The binder covers a largely helical, largely nonpolar surface on an IrrE N-terminal-like domain-containing protein from the Bacteroidota/Chlorobiota group. Tryptophan, isoleucine, leucine and proline side chains line this surface, and a short loop running through it exposes its backbone. All structures and binding effects described here are computed, and none of these binders has been made or tested.

Target sequence: MSPDLVKILSFLDEVGIEYELTPLSGESFLPGISIGNGRLLIDVAQLKHPGDVLHEAGHIAVELPEDRPKLSGNVEEHKPNAAKLEIGVILWTWAAIVYLDLDPAIVFHEEGYRGASTWYIEQFSQGNYIGLPLLKWMGLTGGPQSLEPFPHMTQWLRPAPEESLS

Starting binder, a 75-residue minibinder: NIEKRIKELEEVIEQFEAQYEKLEKSIEEKKESGGGDDDKEEDISVQYKKLIQIKELLEFLKELLEEEMEELEEQ

A model of the two together, with the target as the first chain:
């Protein structure tokens, strides 16, 4: 198991994103990774890019807690609103890269993002945080209790709406 | 409270409209200063895909805002 994957899995444990290391049969959308009932399913032997685990974790993280159990398979194709949140997932992933002190190329690799990987690294390295309003709106960064600006995260998992605390 | 959520949605919508305009201008500037470089054309294509994603996100957020305004009126 690569050192980068060990870091990423330890991070998932820290923030409370569930995963299972299991053989995956059949063809998955990404090599060695899938989502089932809001949990990551990771086939370490088939996993080409450890950073893909982090990106898929971001899809779980930005979902409302009540919607996470409904996530499965190719999230962008099977849930109409998931594709609209991708811009926030990508920036969430950048915050995780900074937090874990990972090489950005581990996540923004050449086989992912169809040539956009270099553009994302360039934009985010320059402080051009496309999608930041979405993370703030979700309550993940930049609120009145924020001690530091993004890429500092006040929490990693999108909280339930305040009204649920009646 | 509902009023707080409405205000927050209005603010995020405004901020994404500003990001949309900024990216749109950046694309236009690249088209004017550049030639037909393949790497440049691919980079511009990536940015157009981002504009589309922001536009779709704006539509989604505006639908949520409408829903919150309807819920407020029902109180």
């Amino acid at each position: 198991m690569s050192p980068d994957l060990v870091k990423i899995l330890s991070f998932l444990d820290e923030v409370g994103i569930e995963y299972e290391l299991t053989p995956l049969s059949g063809e998955s959308f990404l090599p060695g990774i899938s989502i089932g009932n809001g949990r990551l399913l990771i086939d370490v032997a088939q996993l080409k890019h450890p950073g893909d685990v982090l990106h898929e974790a971001g899809h779980i993280a930005v979902e409302l807690p009540e919607d996470r159990p409904k996530l499965s398979g190719n999230v962008e194709e099977h849930k109409p609103n998931a594709a609209k949140l991708e811009i926030g997932v990508i920036l969430w992933t950048w915050a995780a890269i900074v937090y874990l002190d990972l090489d950005p190329a581990i996540v923004f690799h050449e086989e992912g993002y169809r040539g956009a990987s270099t553009w994302y690294i360039e934009q985010f390295s320059q402080g051009n945080y496309i999608g930041l309003p979405l993370l703030k709106w979700m309550g993940l960064t930049g609120g009145p209790q924020s001690l530091e600006p993004f890429p500092h995260m006040t929490q990693w998992l999108r909280p339930a709406p305040e009204e649920s605390l009646s | 409270n509902i009023e707080k959520r409405i205000k927050e949605l209005e603010e995020v919508i405004e901020q994404f409209e500003a990001q949309y305009e900024k990216l749109e201008k950046s694309i236009e500037e690249k088209k004017e200063s550049g030639g037909g470089d393949d790497d440049k054309e691919e980079d511009i294509s990536v940015q157009y895909k981002k504009l589309i994603q922001i536009k779709e996100l704006l539509e989604f957020l505006k639908e949520l805002l409408e829903e919150e305004m309807e819920e407020l009126e029902e109180q």

The binder lays two helices against the target. From the first, Leu9, Val12, Gln15 and Phe16 cover the patch formed by target Pro133, Leu134 and Trp137, while Gln19 hydrogen-bonds to the backbone of target Gly131. From the second, Val46, Gln47 and Lys50 meet target Trp119, Ile54 rests on target Ile87, and Leu61 and Leu64 return to Trp137. Each variant is compared with the parent sequence, meaning the best design so far. All mutations are in the binder.

With Val12→Ser, predicted binding is greatly reduced. Valine lies against target Pro133 and Trp137 in the starting design, but the serine variant cannot be placed on the target with confidence, so its contacts are unknown. A hydroxyl group may be costly between these nonpolar rings, where it would give up water without an obvious replacement partner. The parent sequence is retained.

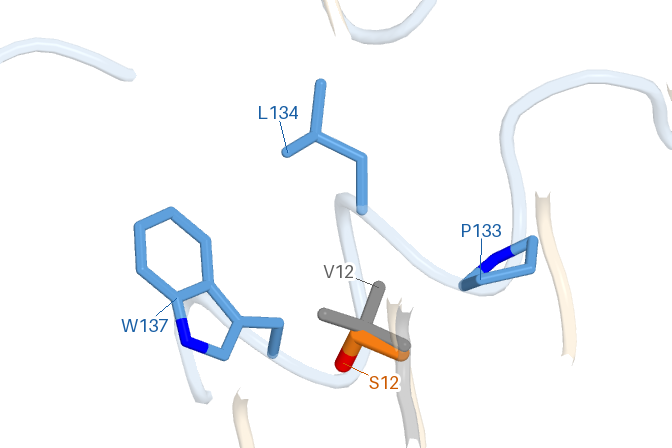
Val12→Ser, laid onto the earlier design's pose beside target Pro133, Leu134 and Trp137, with the old side chain in gray, the new one in orange and target residues in blue. Here and below, any dashes link polar atoms that lie close in one sampled model; some don't hold up in repeat predictions, and the text doesn't count them.

The variant combining Gln19→Leu and Glu42→His ranks lower and is set aside. Leucine touches target Ile130, but gives up glutamine's contact with Pro133 and cannot form its hydrogen bond to the Gly131 backbone. Position 42 only grazes the target with either side chain, and farther away binder Leu61 loses contact with Trp137. The missing hydrogen bond is a plausible cause, although the two mutations are not tested separately.

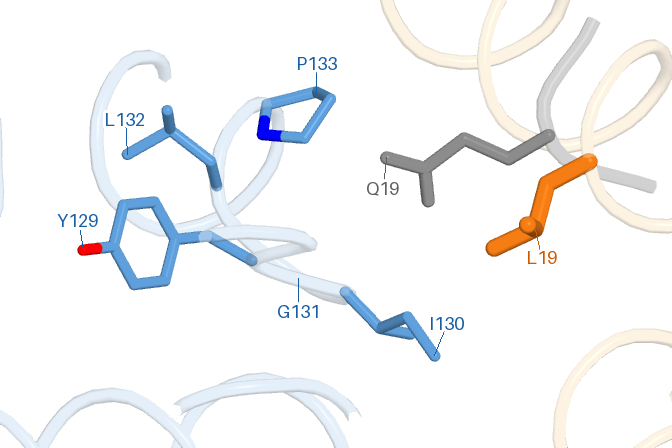
Gln19→Leu beside target residues Tyr129 to Pro133.

Ile2→Phe together with Leu64→Ile is expected to give a weaker binder. Neither residue at position 2 makes lasting contact with the target. At position 64, leucine packs against target Trp137, whereas isoleucine scarcely reaches it. Isoleucine branches closer to the backbone, and this difference in shape may loosen the fit. Neither mutation is kept.

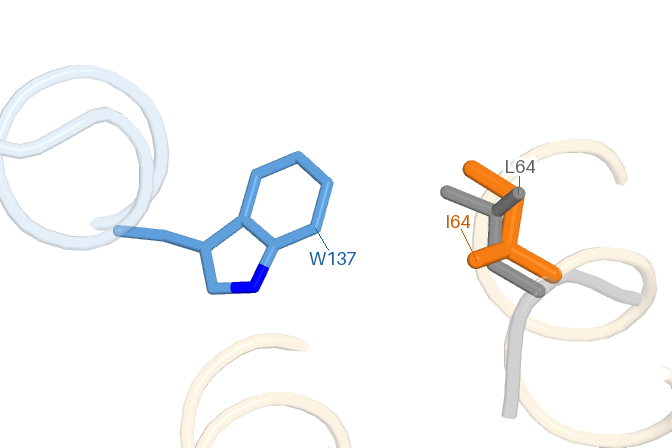
Leu64→Ile beside target Trp137.

Asp43→Asn with Gln47→Glu improves predicted binding. Both positions face target Trp119. Asn43 settles against the ring that aspartate only brushed, and Glu47 preserves glutamine's packing while adding a hydrogen bond, as suits a carboxylate near an indole NH. Binder Ile54 also gains contact with target Ile130. The pair seems to enclose Trp119 more effectively, though the credit cannot be divided, and this variant becomes the parent sequence.

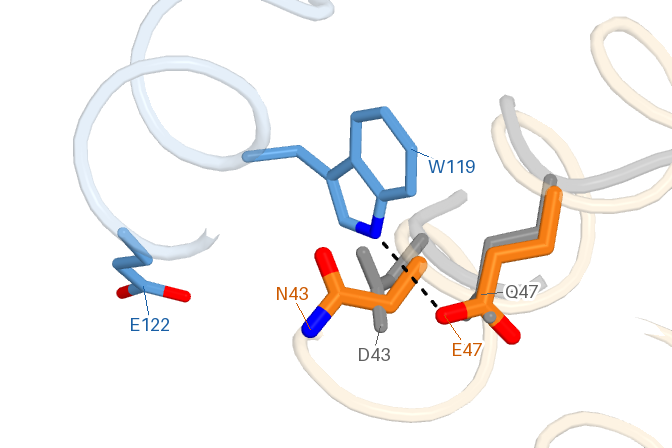
Gln47→Glu and Asp43→Asn with target Trp119 and Glu122.

A variant carrying Val12→Ala and Phe60→Met is far inferior by the score. Alanine retains target Pro133 but loses Trp137, while methionine keeps phenylalanine's contact with target Lys84 and adds Asn81. The disturbance spreads: binder Gln19 and Glu47 lose their hydrogen bonds to Gly131 and Trp119, and Ile54 parts from Ile87. Such scattered losses suggest that the binder sits differently as a whole. The pair is discarded.

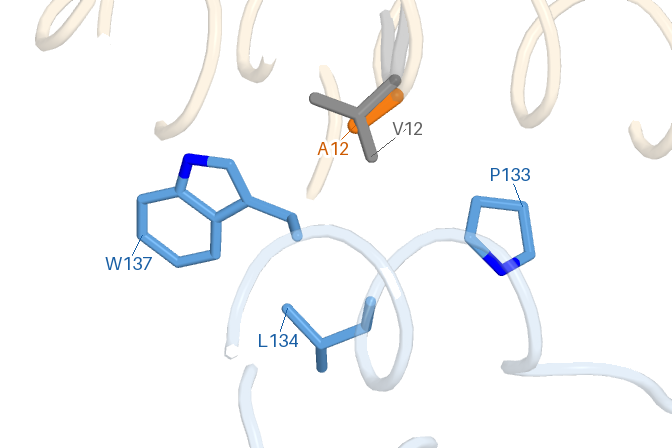
Val12→Ala, from the variant also carrying Phe60→Met, near target Pro133, Leu134 and Trp137.

Val12→Ala alone ranks higher and is adopted into the parent sequence. Here alanine touches target Trp137 and releases Pro133, so added contact does not explain the gain. Alanine favors a helix more than valine does, and it may let the neighboring side chains settle without introducing serine's polar group. This result also implicates Phe60→Met, at least in combination with Ala12, in the preceding loss.

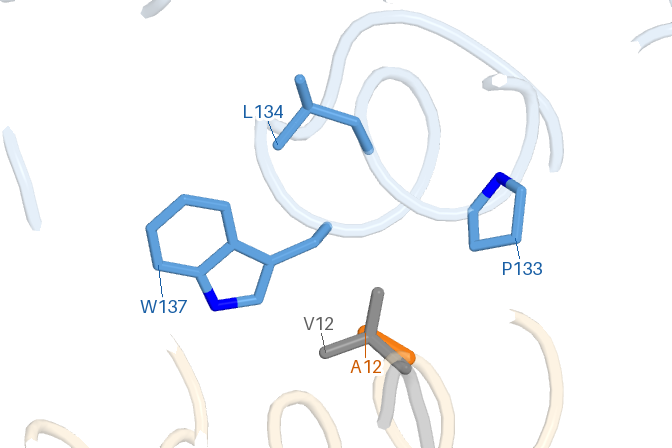
Val12→Ala as a single mutation near target Pro133, Leu134 and Trp137.

Predicted binding falls sharply with Gln19→Arg and Val46→Ile. In the current parent sequence, Gln19 hydrogen-bonds to the backbones of target Tyr129 and Gly131 and lies against Ile130 and Pro133. Arginine keeps Tyr129 and Pro133 but loses the others, and binder Lys22 loses its hydrogen bond to target Asn128. Ile46 touches Ala116 and Trp119 just as valine does, so suspicion falls mainly on position 19. Glutamine's amide can both donate and accept hydrogen bonds, which neither arginine nor leucine reproduces. The parent sequence stands.

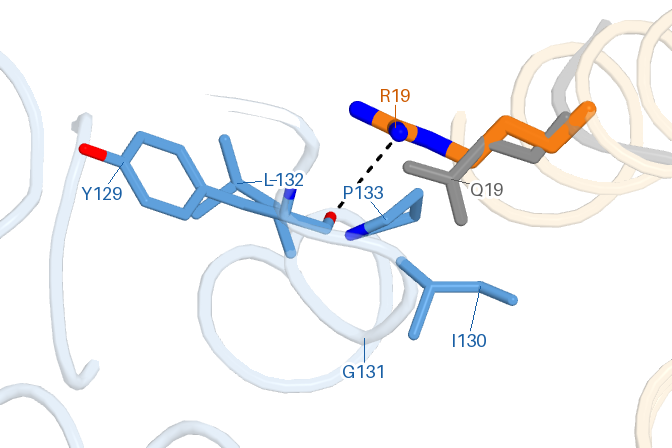
Gln19→Arg beside target residues Tyr129 to Pro133.

The variant with Asp39→Lys and Leu61→Phe is expected to be a stronger binder. Aspartate has no persistent partner on the target, whereas the longer lysine reaches Thr118. Phenylalanine takes over leucine's contact with target Trp137, offering a broad aromatic surface to the indole, while binder Ala12 draws away from that ring. Either mutation could account for the gain, and both enter the parent sequence.

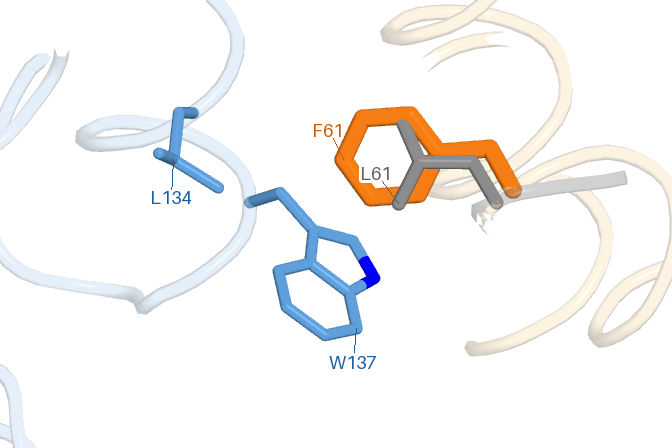
Leu61→Phe with target Leu134 and Trp137.

Ile54→Ala ranks far lower. Isoleucine bridges target Ile87 and Ile130, but alanine loses the first and hardly reaches the second. Binder Phe16 also loses Gly131 and Leu134, and Asn43 leaves Trp119; a new contact between binder Phe61 and Leu134 evidently does not compensate. This single mutation suggests that nonpolar bulk at position 54 supports the seating of both helices, and isoleucine stays.

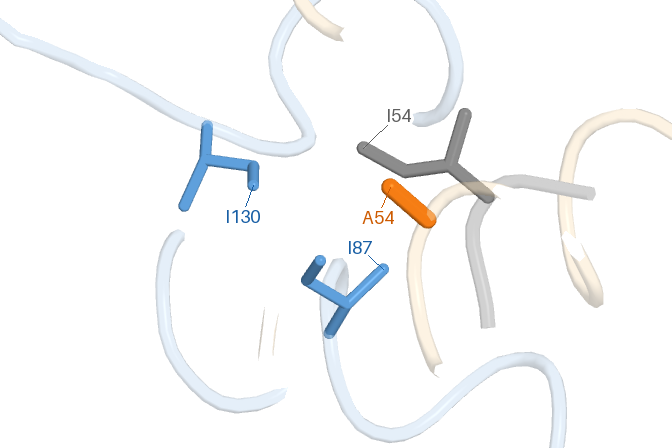
Ile54→Ala with target Ile87 and Ile130.

Val46→Thr leaves predicted binding essentially unchanged. Threonine has nearly the shape of valine and makes the same contacts with target Ala116 and Trp119. The site appears to accept a hydroxyl when the shape is preserved, but with no advantage the parent sequence keeps valine.

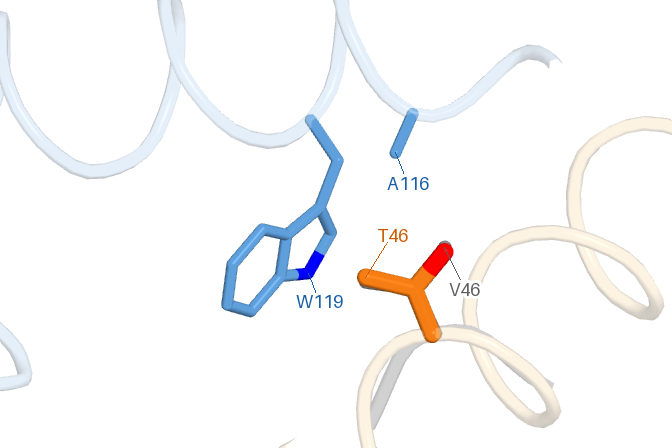
Val46→Thr with target Ala116 and Trp119.

Asn1→Asp combined with Ala12→Gln is inferior by the score and is not carried forward. Position 1 stays clear of the target in both designs. Gln12 packs against target Pro133 and Trp137, which alanine now only skims, yet binder Leu9 loses Trp137, and Lys50 and Ile54 both lose Ile130. The larger, polar side chain may gain its own contacts by displacing more useful ones.

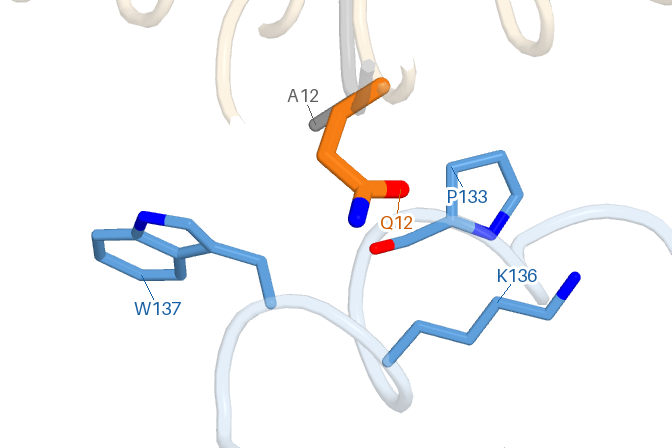
Ala12→Gln with target Pro133, Lys136 and Trp137.

Gly36→Lys ranks about level with the parent sequence, which is retained. This position lies in the loop joining the binder's helices, and neither residue engages the target consistently. The added positive charge apparently finds nothing to act on.

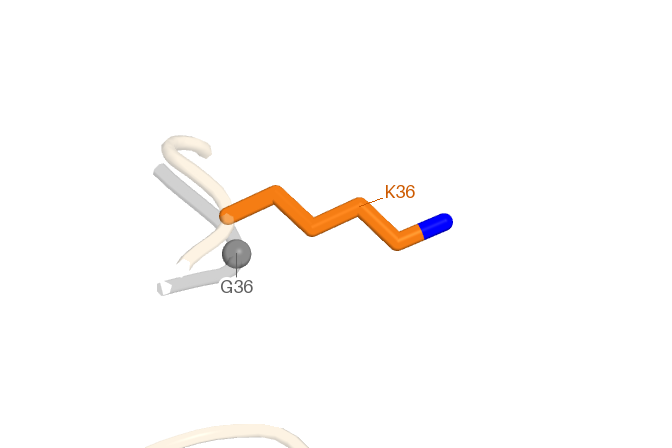
Gly36→Lys, with no target residue close enough to be drawn.

For Lys50→Leu, predicted binding is again much the same. Lysine packs against target Ile87, Trp119, Tyr120 and Ile130 and hydrogen-bonds to Tyr120. Leucine gives up Tyr120 entirely but keeps the rest. Much of lysine's contribution may therefore come from its hydrocarbon stem, or leucine's greater hydrophobicity may offset the lost bond. Lysine remains in the parent sequence.

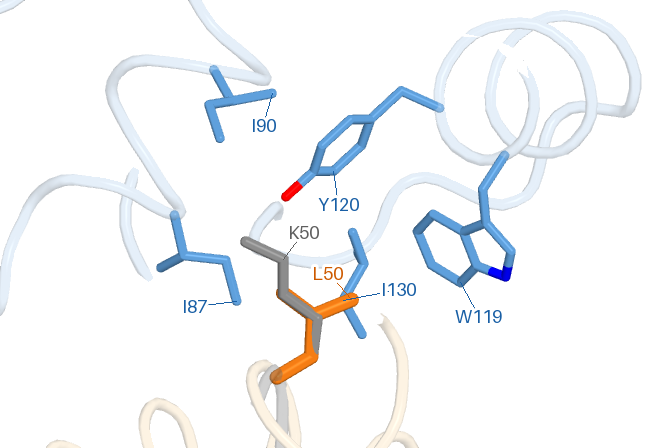
Lys50→Leu among target Ile87, Ile90, Trp119, Tyr120 and Ile130.

The pair Glu47→Arg and Leu57→Ile is predicted to bind more weakly. Arginine still lies against target Trp119 but lacks glutamate's hydrogen bond, consistent with replacing an acceptor by a donor. Ile57 trades leucine's contacts with target Lys84 and Leu134 for Ile87, and binder Ile54 loses Ile130. Either change could be responsible, and both are dropped.

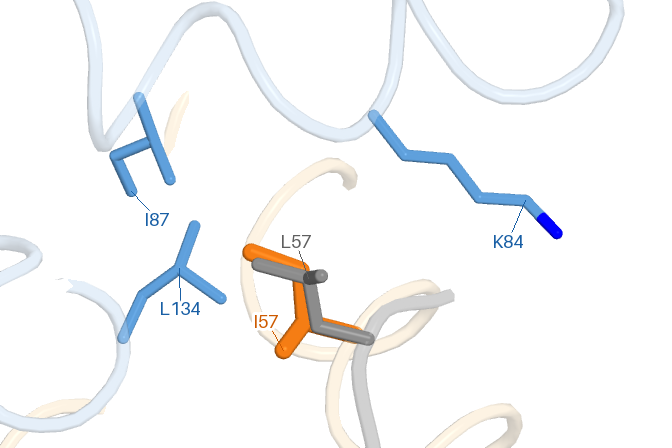
Leu57→Ile with target Lys84, Ile87 and Leu134.

Gln15→Gly with Glu56→Asp makes little difference to the ranking. Glycine loses most of glutamine's contact with target Pro133, and position 56 remains at the fringe of Lys84. Binder Ala12 regains Trp137 while Leu57 loses Leu134. These shifts may be minor or may cancel, and the parent sequence is left as it is.

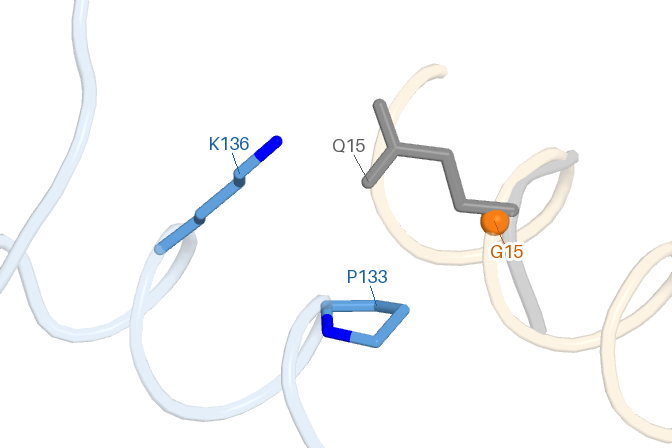
Gln15→Gly near target Pro133 and Lys136.

With Ala18→Gln and Val46→Thr, predicted binding is about equal to that of the parent sequence. Position 18 has no regular contact with the target before or after. Thr46 holds on to target Trp119, although this time it loses Ala116. Since threonine alone is also neutral, both mutations appear tolerated, but neither is adopted.

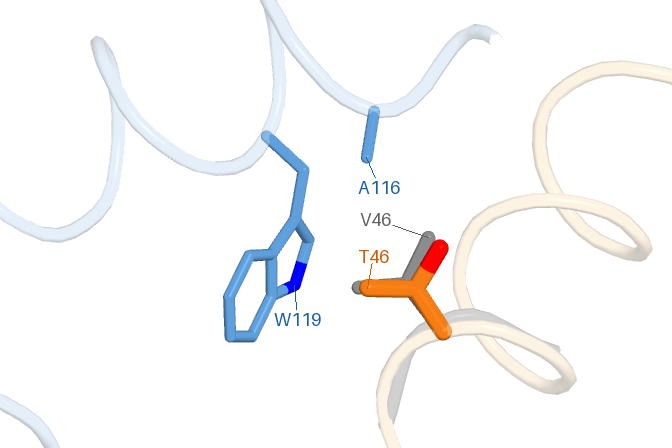
Val46→Thr, from the variant also carrying Ala18→Gln, with target Ala116 and Trp119.

The best design overall carries Val12→Ala, Asp39→Lys, Asp43→Asn, Gln47→Glu and Leu61→Phe. It ranks far above the starting binder, and its interface is modelled with confidence. In that model, binder Phe60 lies against target Trp137, Leu23 touches Ile130, and Lys4 forms a salt bridge with Glu162.

Final sequence: NIEKRIKELEEAIEQFEAQYEKLEKSIEEKKESGGGDDKKEENISVEYKKLIQIKELLEFFKELLEEEMEELEEQ

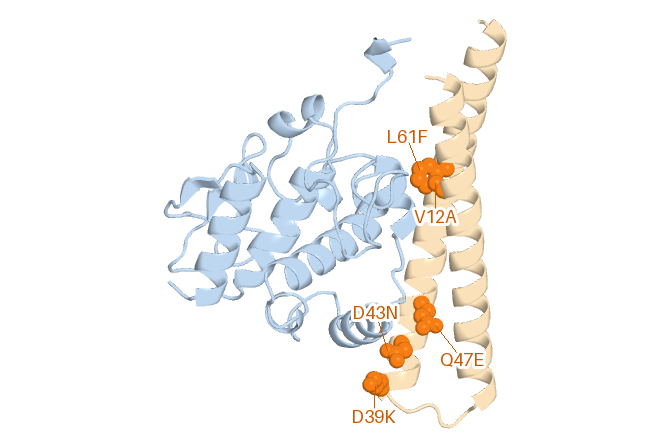
The whole final complex, with the target in pale blue, the binder in pale orange and side chains that differ from the start as orange spheres.

The predictions favor a binder that covers this target's nonpolar surface and places polar groups where they have definite partners. At the center, position 54 needs a substantial hydrophobic side chain, such as isoleucine, to span target Ile87 and Ile130. Binder Phe16 and Leu57 cover target Leu134, while Leu9, Phe60, Phe61 and Leu64 gather around Trp137, with a small nonpolar residue preferred nearby at position 12. Glutamine at position 19 suits the backbone of target Tyr129 and Gly131. Around target Trp119, the favored arrangement pairs a neutral amide at position 43 with a hydrogen-bond acceptor at 47, supported by valine or threonine at 46 and lysine or leucine at 50, with Lys39 reaching the adjacent Thr118.

The clearest changes to avoid are serine at position 12, shrinking position 54 to alanine and, in the presence of Ala12, methionine at 60. Evidence from paired mutations also argues, less firmly, against glutamine at 12, leucine or arginine at 19, arginine at 47 and isoleucine at 57 or 64. Positions 15, 18, 36 and 56 tolerate the substitutions tried, with little predicted effect on binding.